# Mutational analysis of a nanobody designed against toxin YafO

The target was toxin YafO, from a type II toxin-antitoxin system of Pseudomonadaceae.

Target sequence: MPSVKVSDLFKEVSDWYAFYTVFHDYKLFGDLPDFFGRDEPLDLADMRHIHLARTAKIQARWSREKRQFNRTTPIGEPENDYWLIYAYDDVAEEYLLLTITGPDAHNRKEWGSYLRTILAEIVEPWILGRWTYPDID

Starting nanobody, numbered sequentially along the chain: QVQLQESGGGLVQAGGSLRLSCAASAADSLILSMGWYRQAPGKERAAAAAAFIGGRTYAADSVKGRFTISRDNAKNTVYLQMNSLKPEDTAVYYCAASTLSDFDTRYWGQGTQVTVSS

A model of the two together, with the target as the first chain:
Amino acid sequence: MPSVKVSDLFKEVSDWYAFYTVFHDYKLFGDLPDFFGRDEPLDLADMRHIHLARTAKIQARWSREKRQFNRTTPIGEPENDYWLIYAYDDVAEEYLLLTITGPDAHNRKEWGSYLRTILAEIVEPWILGRWTYPDID
Amino acid sequence: QVQLQESGGGLVQAGGSLRLSCAASAADSLILSMGWYRQAPGKERAAAAAAFIGGRTYAADSVKGRFTISRDNAKNTVYLQMNSLKPEDTAVYYCAASTLSDFDTRYWGQGTQVTVSS
Repeated sequence: MPSVKVSDLFKEVSDWYAFYTVFHDYKLFGDLPDFFGRDEPLDLADMRHIHLARTAKIQARWSREKRQFNRTTPIGEPENDYWLIYAYDDVAEEYLLLTITGPDAHNRKEWGSYLRTILAEIVEPWILGRWTYPDID
Repeated sequence: QVQLQESGGGLVQAGGSLRLSCAASAADSLILSMGWYRQAPGKERAAAAAAFIGGRTYAADSVKGRFTISRDNAKNTVYLQMNSLKPEDTAVYYCAASTLSDFDTRYWGQGTQVTVSS
């Protein structure tokens, strides 16, 4: 059974525990919440992202979407474009919650260097076993 | 901007029960958690119970088994059923909520007094 860990960076999100509980149940038990959307790799090693339904209107639209892949932020609404960023170590079978990017999460000029810093300073050392994170529950 | 309206506080004898309610006027952003903090005289405000989007709940060790939190997502309302009340439960109880877009900001209600007499 995979485990879900939380980086020190993610604990800077003030309601990080709410995200942890929903993400945990989604990955371990398949409980897909209506505010989780498309879940795909980033083009950054083991890093991945989940689209987030920032508003109740977007969540309502996604609740009617049959395929998770189609749950994306509306085009032309960068103020609603938010991603949950995580990594997966398939050898250790361990997920690591990293951060939330947004608004305009698709904007590589705004977010690219931030994500590359997270990869170099958090994800790569974690994959290499240089440090571990405690169980949350 | 989320506005929280609390109700249900009051005076009760030890061993009694009260039920608190808190309704949120939804902002544009998704409400992630709703819960209750309490502040007794001379003490810091502390979390008592919380209900998270997705169904999980939290209760502080001092109230486990006596307080039950529940959440109606359709109404953006949280309820705190407080049973077997003790004088040490006397405090101002504050409803609190958080949202996706303002996850470094917690919204607070005005507070409701709960007084448990022996």

All structures and effects on binding were a prediction model's estimates, presumably reasonable but never measured.

## Mutant 1

Binder serine 98, a CDR3 residue that packed against and hydrogen-bonded to target Asp15, was mutated to isoleucine. The variant was predicted to bind less avidly than the starting design, which remained the current lead. No reliable pose emerged, so in this background the hydroxyl may have helped to anchor the loop.

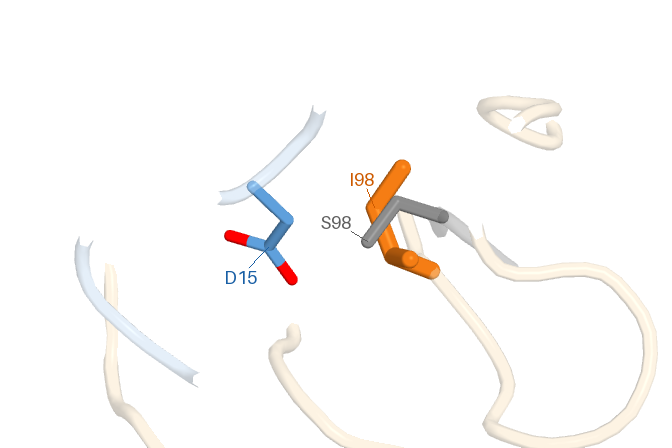
Serine 98 to isoleucine beside target Asp15, with the old side chain gray, the new one orange and the target blue. Each close-up shows one of several predicted models, with close polar atoms joined by dashes; the text counts only contacts that most of the models share.

## Mutant 2

Serine 98 to isoleucine was combined with serine 101 to alanine. These CDR3 serines had hydrogen-bonded to target Asp15 and Arg54, respectively. Introducing the pair was expected to lower binding, and it was dropped. The pose was uncertain, possibly because two polar contacts had been removed together.

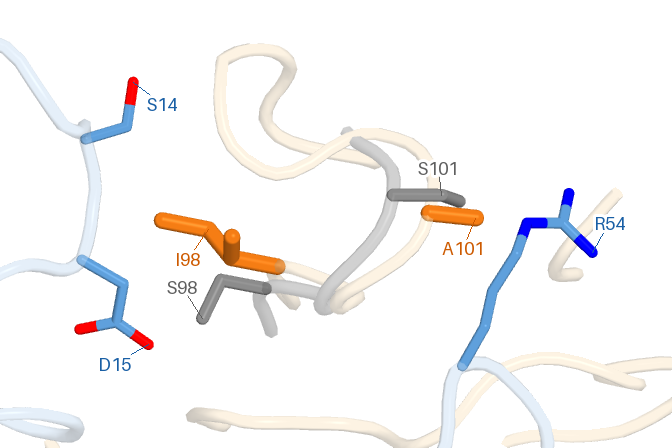
Serine 98 to isoleucine and serine 101 to alanine, with target Ser14, Asp15 and Arg54.

## Mutant 3

Leucine 30 to serine accompanied serine 98 to arginine, opposite target Asp15. In CDR1, Leu30 had rested against target Phe35 and Gln59 and shared a backbone hydrogen bond with target Arg54. According to the model, the pair likely diminished binding greatly, and the lead stood. The binder could not be placed reliably. Lost hydrophobic packing was a plausible cause, although neither mutation was isolated.

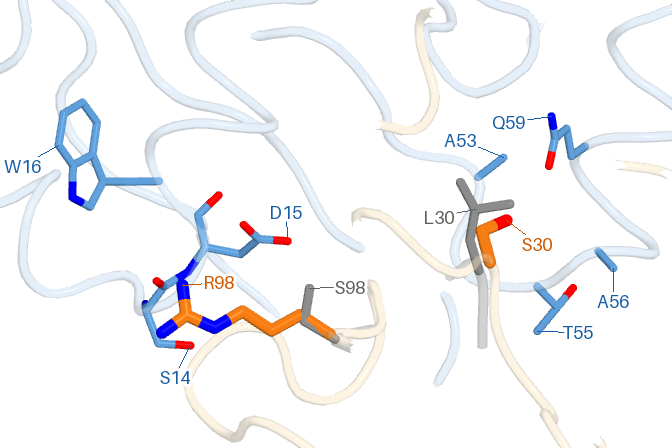
Leucine 30 to serine and serine 98 to arginine, overlaid on the earlier pose near target Asp15 and Gln59.

## Mutant 4

Glycine 54 to serine in CDR2 was paired with phenylalanine 103 to leucine in CDR3. The glycine had only grazed target Val22, while the phenylalanine had contacted target Val13 and Ile100, its backbone bonding to target Ser14. Per the model, binding moved sharply upward, and this mutant became the current lead.

Binder Ser54 packed against and hydrogen-bonded to target Thr21. Leu103 kept the backbone bond but now lay against target Phe19 and Arg54, and binder Leu100 gained a backbone hydrogen bond to that arginine. The new polar contact, the reseated CDR3 or both could have been responsible.

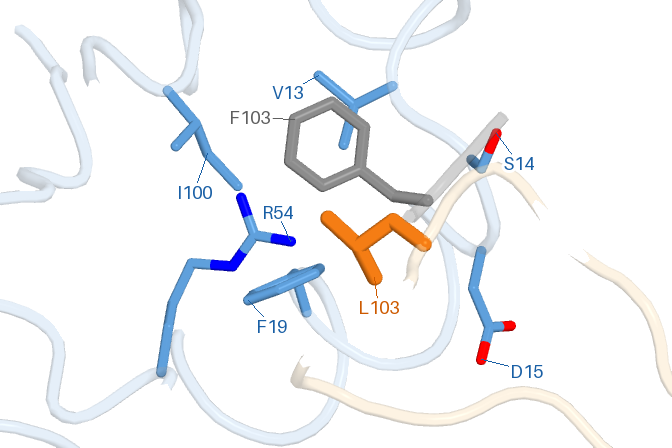
Phenylalanine 103 to leucine among target Val13, Ser14, Phe19, Arg54 and Ile100.

## Mutant 5

CDR3 aspartate 102, in marginal contact with target Arg54, was mutated to tryptophan. Predicted binding went down steeply, and the mutation was discarded. Trp102 reached target Tyr82 and Ile100, but binder Leu103 lost its packing against target Arg54. The bulky ring may have gained its contacts by displacing the loop, and a favorable negative charge may also have been lost.

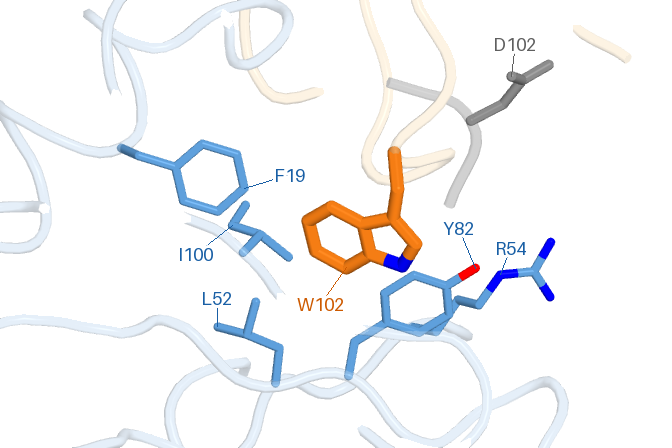
Aspartate 102 to tryptophan near target Arg54, Tyr82 and Ile100, with the old binder overlaid on the new pose.

## Mutant 6

Serine 98 to isoleucine was tried on the new lead, where the serine still hydrogen-bonded to target Asp15. This variant was predicted to bind far more avidly and became the current lead.

Ile98 packed against target Asp15 without the hydrogen bond. The backbones of binder Leu30 and Ser101 gained bonds to target Gln59 and Arg54, respectively, while binder Arg56 lost its salt bridge to target Asp137. The contrast with mutant 1 suggested that isoleucine paid off only once Ser54, Leu103 or both supported the interface.

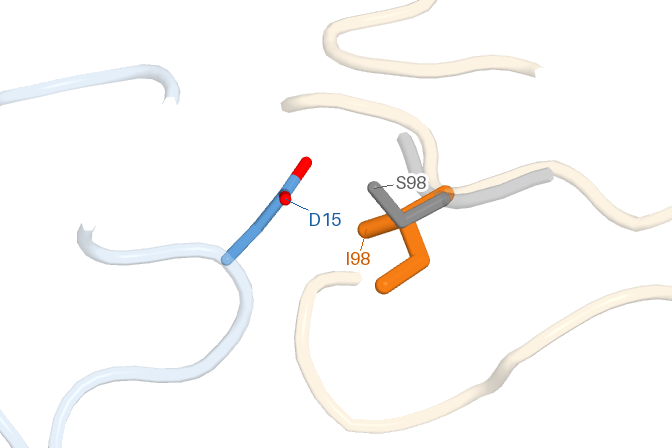
Serine 98 to isoleucine next to target Asp15.

## Mutant 7

CDR1 serine 33, hydrogen-bonded to target Asp15, was mutated to asparagine. Introducing asparagine was expected to lower binding severely, so serine stayed. No dependable pose was found. The site may have required a short side chain with a precisely placed donor.

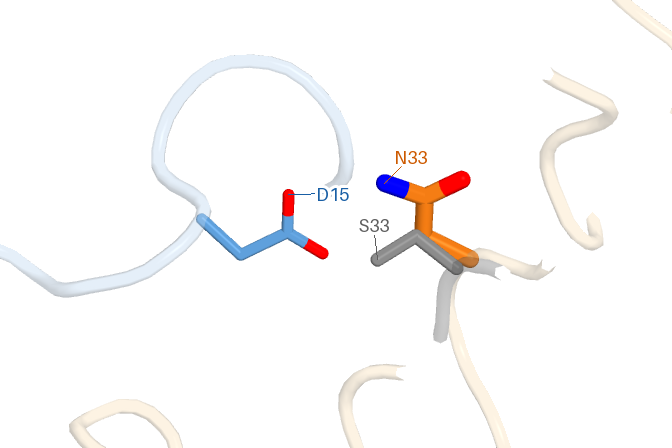
Serine 33 to asparagine beside target Asp15.

## Mutant 8

Phenylalanine 52 to tyrosine was combined with serine 101 to alanine. The CDR2 ring had lain against target Tyr17 and Ala18, and the serine had bonded backbone to backbone with target Arg54. The model indicated that the pair likely had little effect on binding, and it was not kept. Both interactions persisted, as expected when the ring was conserved and the hydrogen bond needed no side chain.

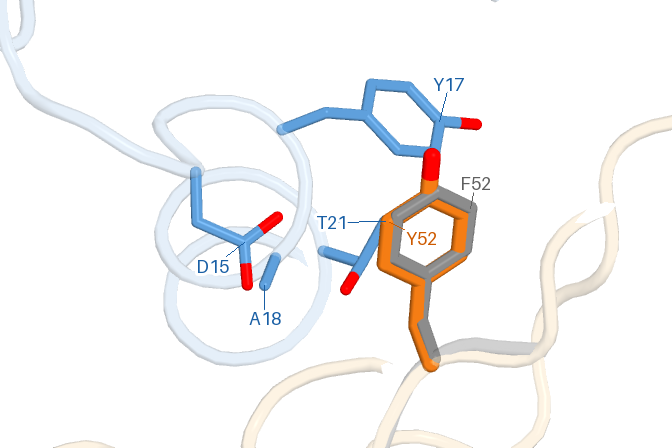
Phenylalanine 52 to tyrosine with target Asp15, Tyr17, Ala18 and Thr21.

## Mutant 9

Binder isoleucine 98, resting on target Asp15, was mutated to tyrosine. Modelled binding moved neither clearly up nor down, and isoleucine was retained. Tyr98 contacted target Ser14 and Asp15, and binder Arg56 regained its salt bridge to target Asp137. The position apparently had room for a ring, but the added contacts brought no evident benefit.

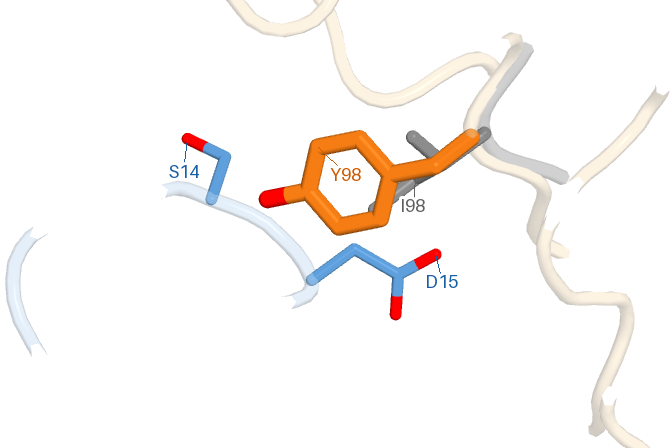
Isoleucine 98 to tyrosine beside target Ser14 and Asp15.

## Mutant 10

Binder serine 33, the hydrogen-bond partner of target Asp15, was mutated to lysine. Computed binding went down markedly, and the lead was unchanged. Lys33 formed a salt bridge with that aspartate, and binder Asp104 gained a hydrogen bond to target Ser14. However, binder Ile98 lost its packing and Leu103 its backbone bond to the target. Accommodating the long side chain probably disturbed CDR3, outweighing the complementary charge.

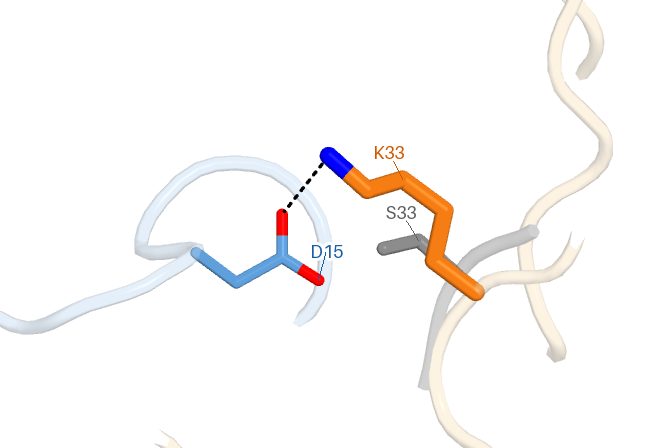
Serine 33 to lysine beside target Asp15.

## Mutant 11

CDR3 leucine 100 was mutated to aspartate. It had nestled among target Phe19, Phe35, Arg54 and Gln59. The variant was predicted to bind far less avidly than the current lead and was set aside. Its pose was unresolved. Burying a carboxylate against aromatic rings likely cost more than the nearby arginine could repay.

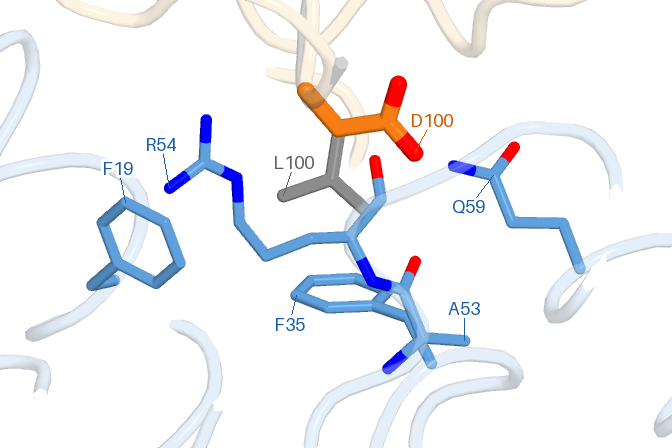
Leucine 100 to aspartate, overlaid on the earlier pose among target Phe19, Phe35, Arg54 and Gln59.

## Mutant 12

Binder serine 101, whose backbone bonded to that of target Arg54, was mutated to arginine. Introducing it was expected to lower binding substantially, and it was not adopted. The Arg101 backbone still bonded to target Arg54, though no longer to its main chain. Altered loop geometry or repulsion between the arginines may have contributed.

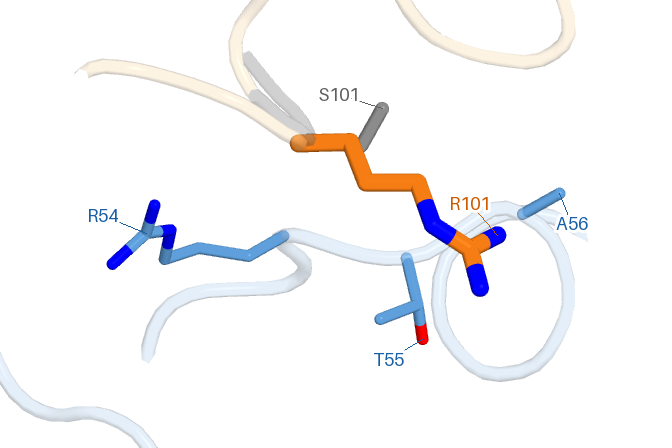
Serine 101 to arginine near target Arg54, Thr55 and Ala56.

## Mutant 13

Isoleucine 98 to tyrosine was paired with aspartate 102 to glycine. The isoleucine had contacted target Asp15, and the aspartate had brushed target Arg54. By the model's account, the pair likely diminished binding greatly, and the lead stood.

Tyr98 kept its contact and binder Arg56 gained a bond to the target Thr21 backbone. However, binder Leu30 and Leu103 lost their backbone bonds, and Leu103 left target Phe19. Because tyrosine alone had been neutral, glycine was implicated, alone or in combination, perhaps through loosening CDR3.

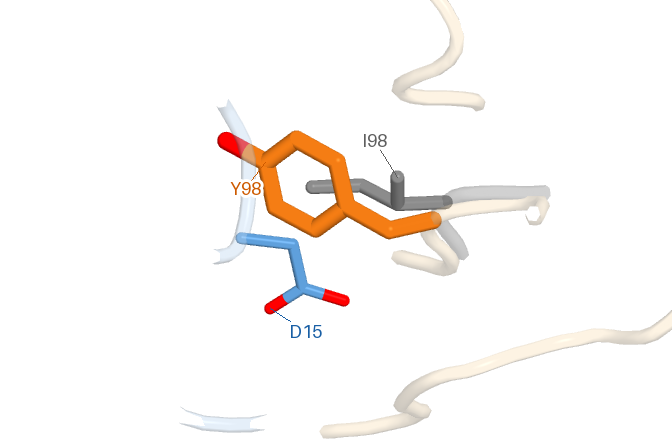
Isoleucine 98 to tyrosine next to target Asp15.

## Mutant 14

Arginine 56 to methionine accompanied leucine 100 to histidine. The CDR2 arginine had touched target Thr21, hydrogen-bonded to His24 and formed a salt bridge with Asp25, while the leucine had covered target Phe19 and Phe35. Per the model, binding moved far downward, and neither mutation was kept. No trustworthy pose resulted. Loss of the charge pair, poorer hydrophobic packing or both could have explained the fall.

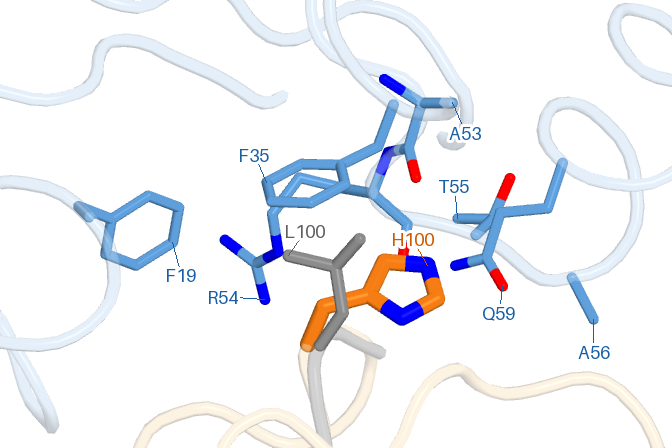
Leucine 100 to histidine, overlaid on the earlier pose near target Phe19, Phe35, Arg54 and Gln59.

## Mutant 15

Phenylalanine 52 to tyrosine was combined with threonine 105 to asparagine. The ring had contacted target Tyr17 and Ala18, whereas the CDR3 threonine had no consistent partner on the target. Predicted binding went up, and this mutant became the current lead. Tyr52 kept the same neighbors and Asn105 made no lasting contact, so the contacts did not explain the gain. Neither mutation was tested alone.

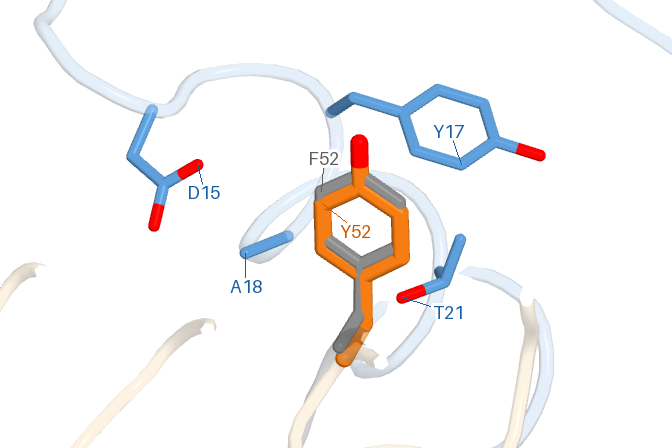
Phenylalanine 52 to tyrosine near target Asp15, Tyr17, Ala18 and Thr21.

## Mutant 16

Leucine 30 to glycine and serine 33 to arginine were made together in CDR1. The leucine had engaged target Phe35 and Gln59, and the serine target Asp15. The variant was predicted to bind far less avidly than the current lead and was dropped. Its placement was uncertain, with lost packing at position 30 and crowding at position 33 both plausible causes.

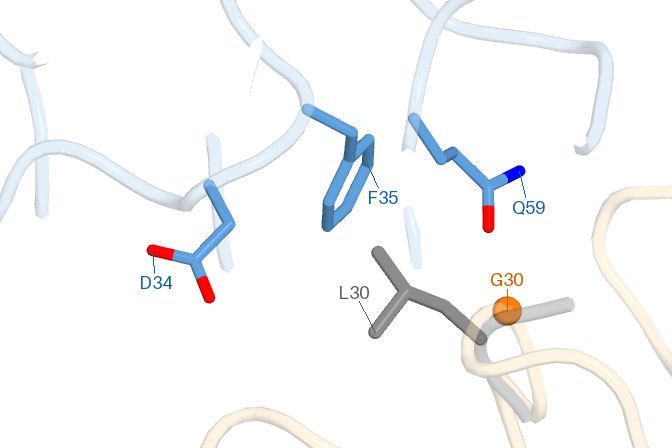
Leucine 30 to glycine, overlaid on the earlier pose beside target Asp34, Phe35 and Gln59.

## Mutant 17

Binder tyrosine 52, lying against target Tyr17 and Ala18, was mutated to glutamate. Introducing glutamate was expected to lower binding sharply, so tyrosine remained. Glu52 kept both contacts but brought a negative charge close to target Asp15, which probably repelled it.

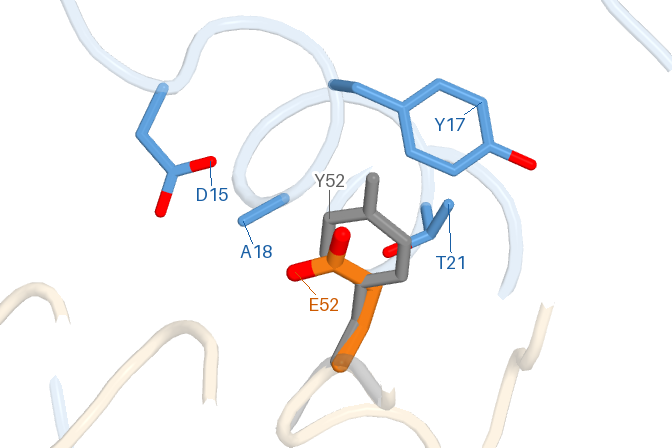
Tyrosine 52 to glutamate with target Asp15, Tyr17, Ala18 and Thr21.

## Final design and target preferences

Mutant 15 was the best design overall, with predicted binding far above that of the start. It carried Tyr52, Ser54, Ile98, Leu103 and Asn105 as its mutations.

Final sequence: QVQLQESGGGLVQAGGSLRLSCAASAADSLILSMGWYRQAPGKERAAAAAAYISGRTYAADSVKGRFTISRDNAKNTVYLQMNSLKPEDTAVYYCAAITLSDLDNRYWGQGTQVTVSS

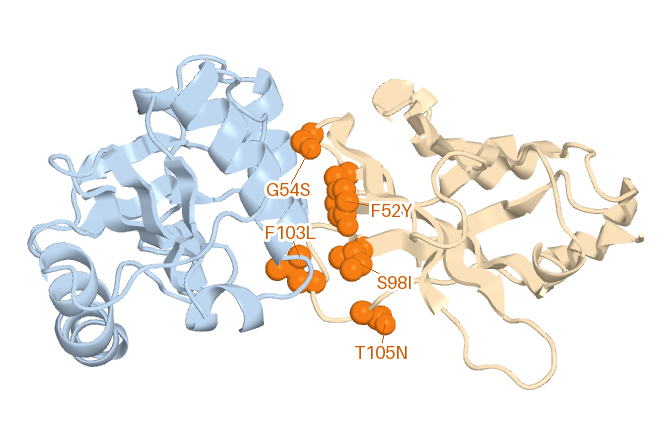
The final complex, with the target pale blue, the binder pale orange and the side chains that differ from the start as orange spheres.

The predictions favored hydrophobic cover of target Phe19 and Phe35, supplied by binder leucines 30, 32, 100 and 103, together with CDR3 backbone hydrogen bonds to target Ser14 and Arg54. At target Asp15, they favored a small hydroxyl at binder position 33 and, once Ser54 and Leu103 were present, isoleucine or tyrosine at 98. Along the target helix from Tyr17 to Asp25, the preferred CDR2 offered an aromatic ring at 52, serine at 54 and arginine at 56.

The predictions argued against longer side chains at binder position 33, even positively charged ones, against acids at 52 or 100, and against arginine at 101. Every mutant that replaced Leu30, Leu100 or Asp102 fared much worse, although the aspartate scarcely met the target. Overall, they favored preserving the seating of CDR3 over adding a new contact at its expense.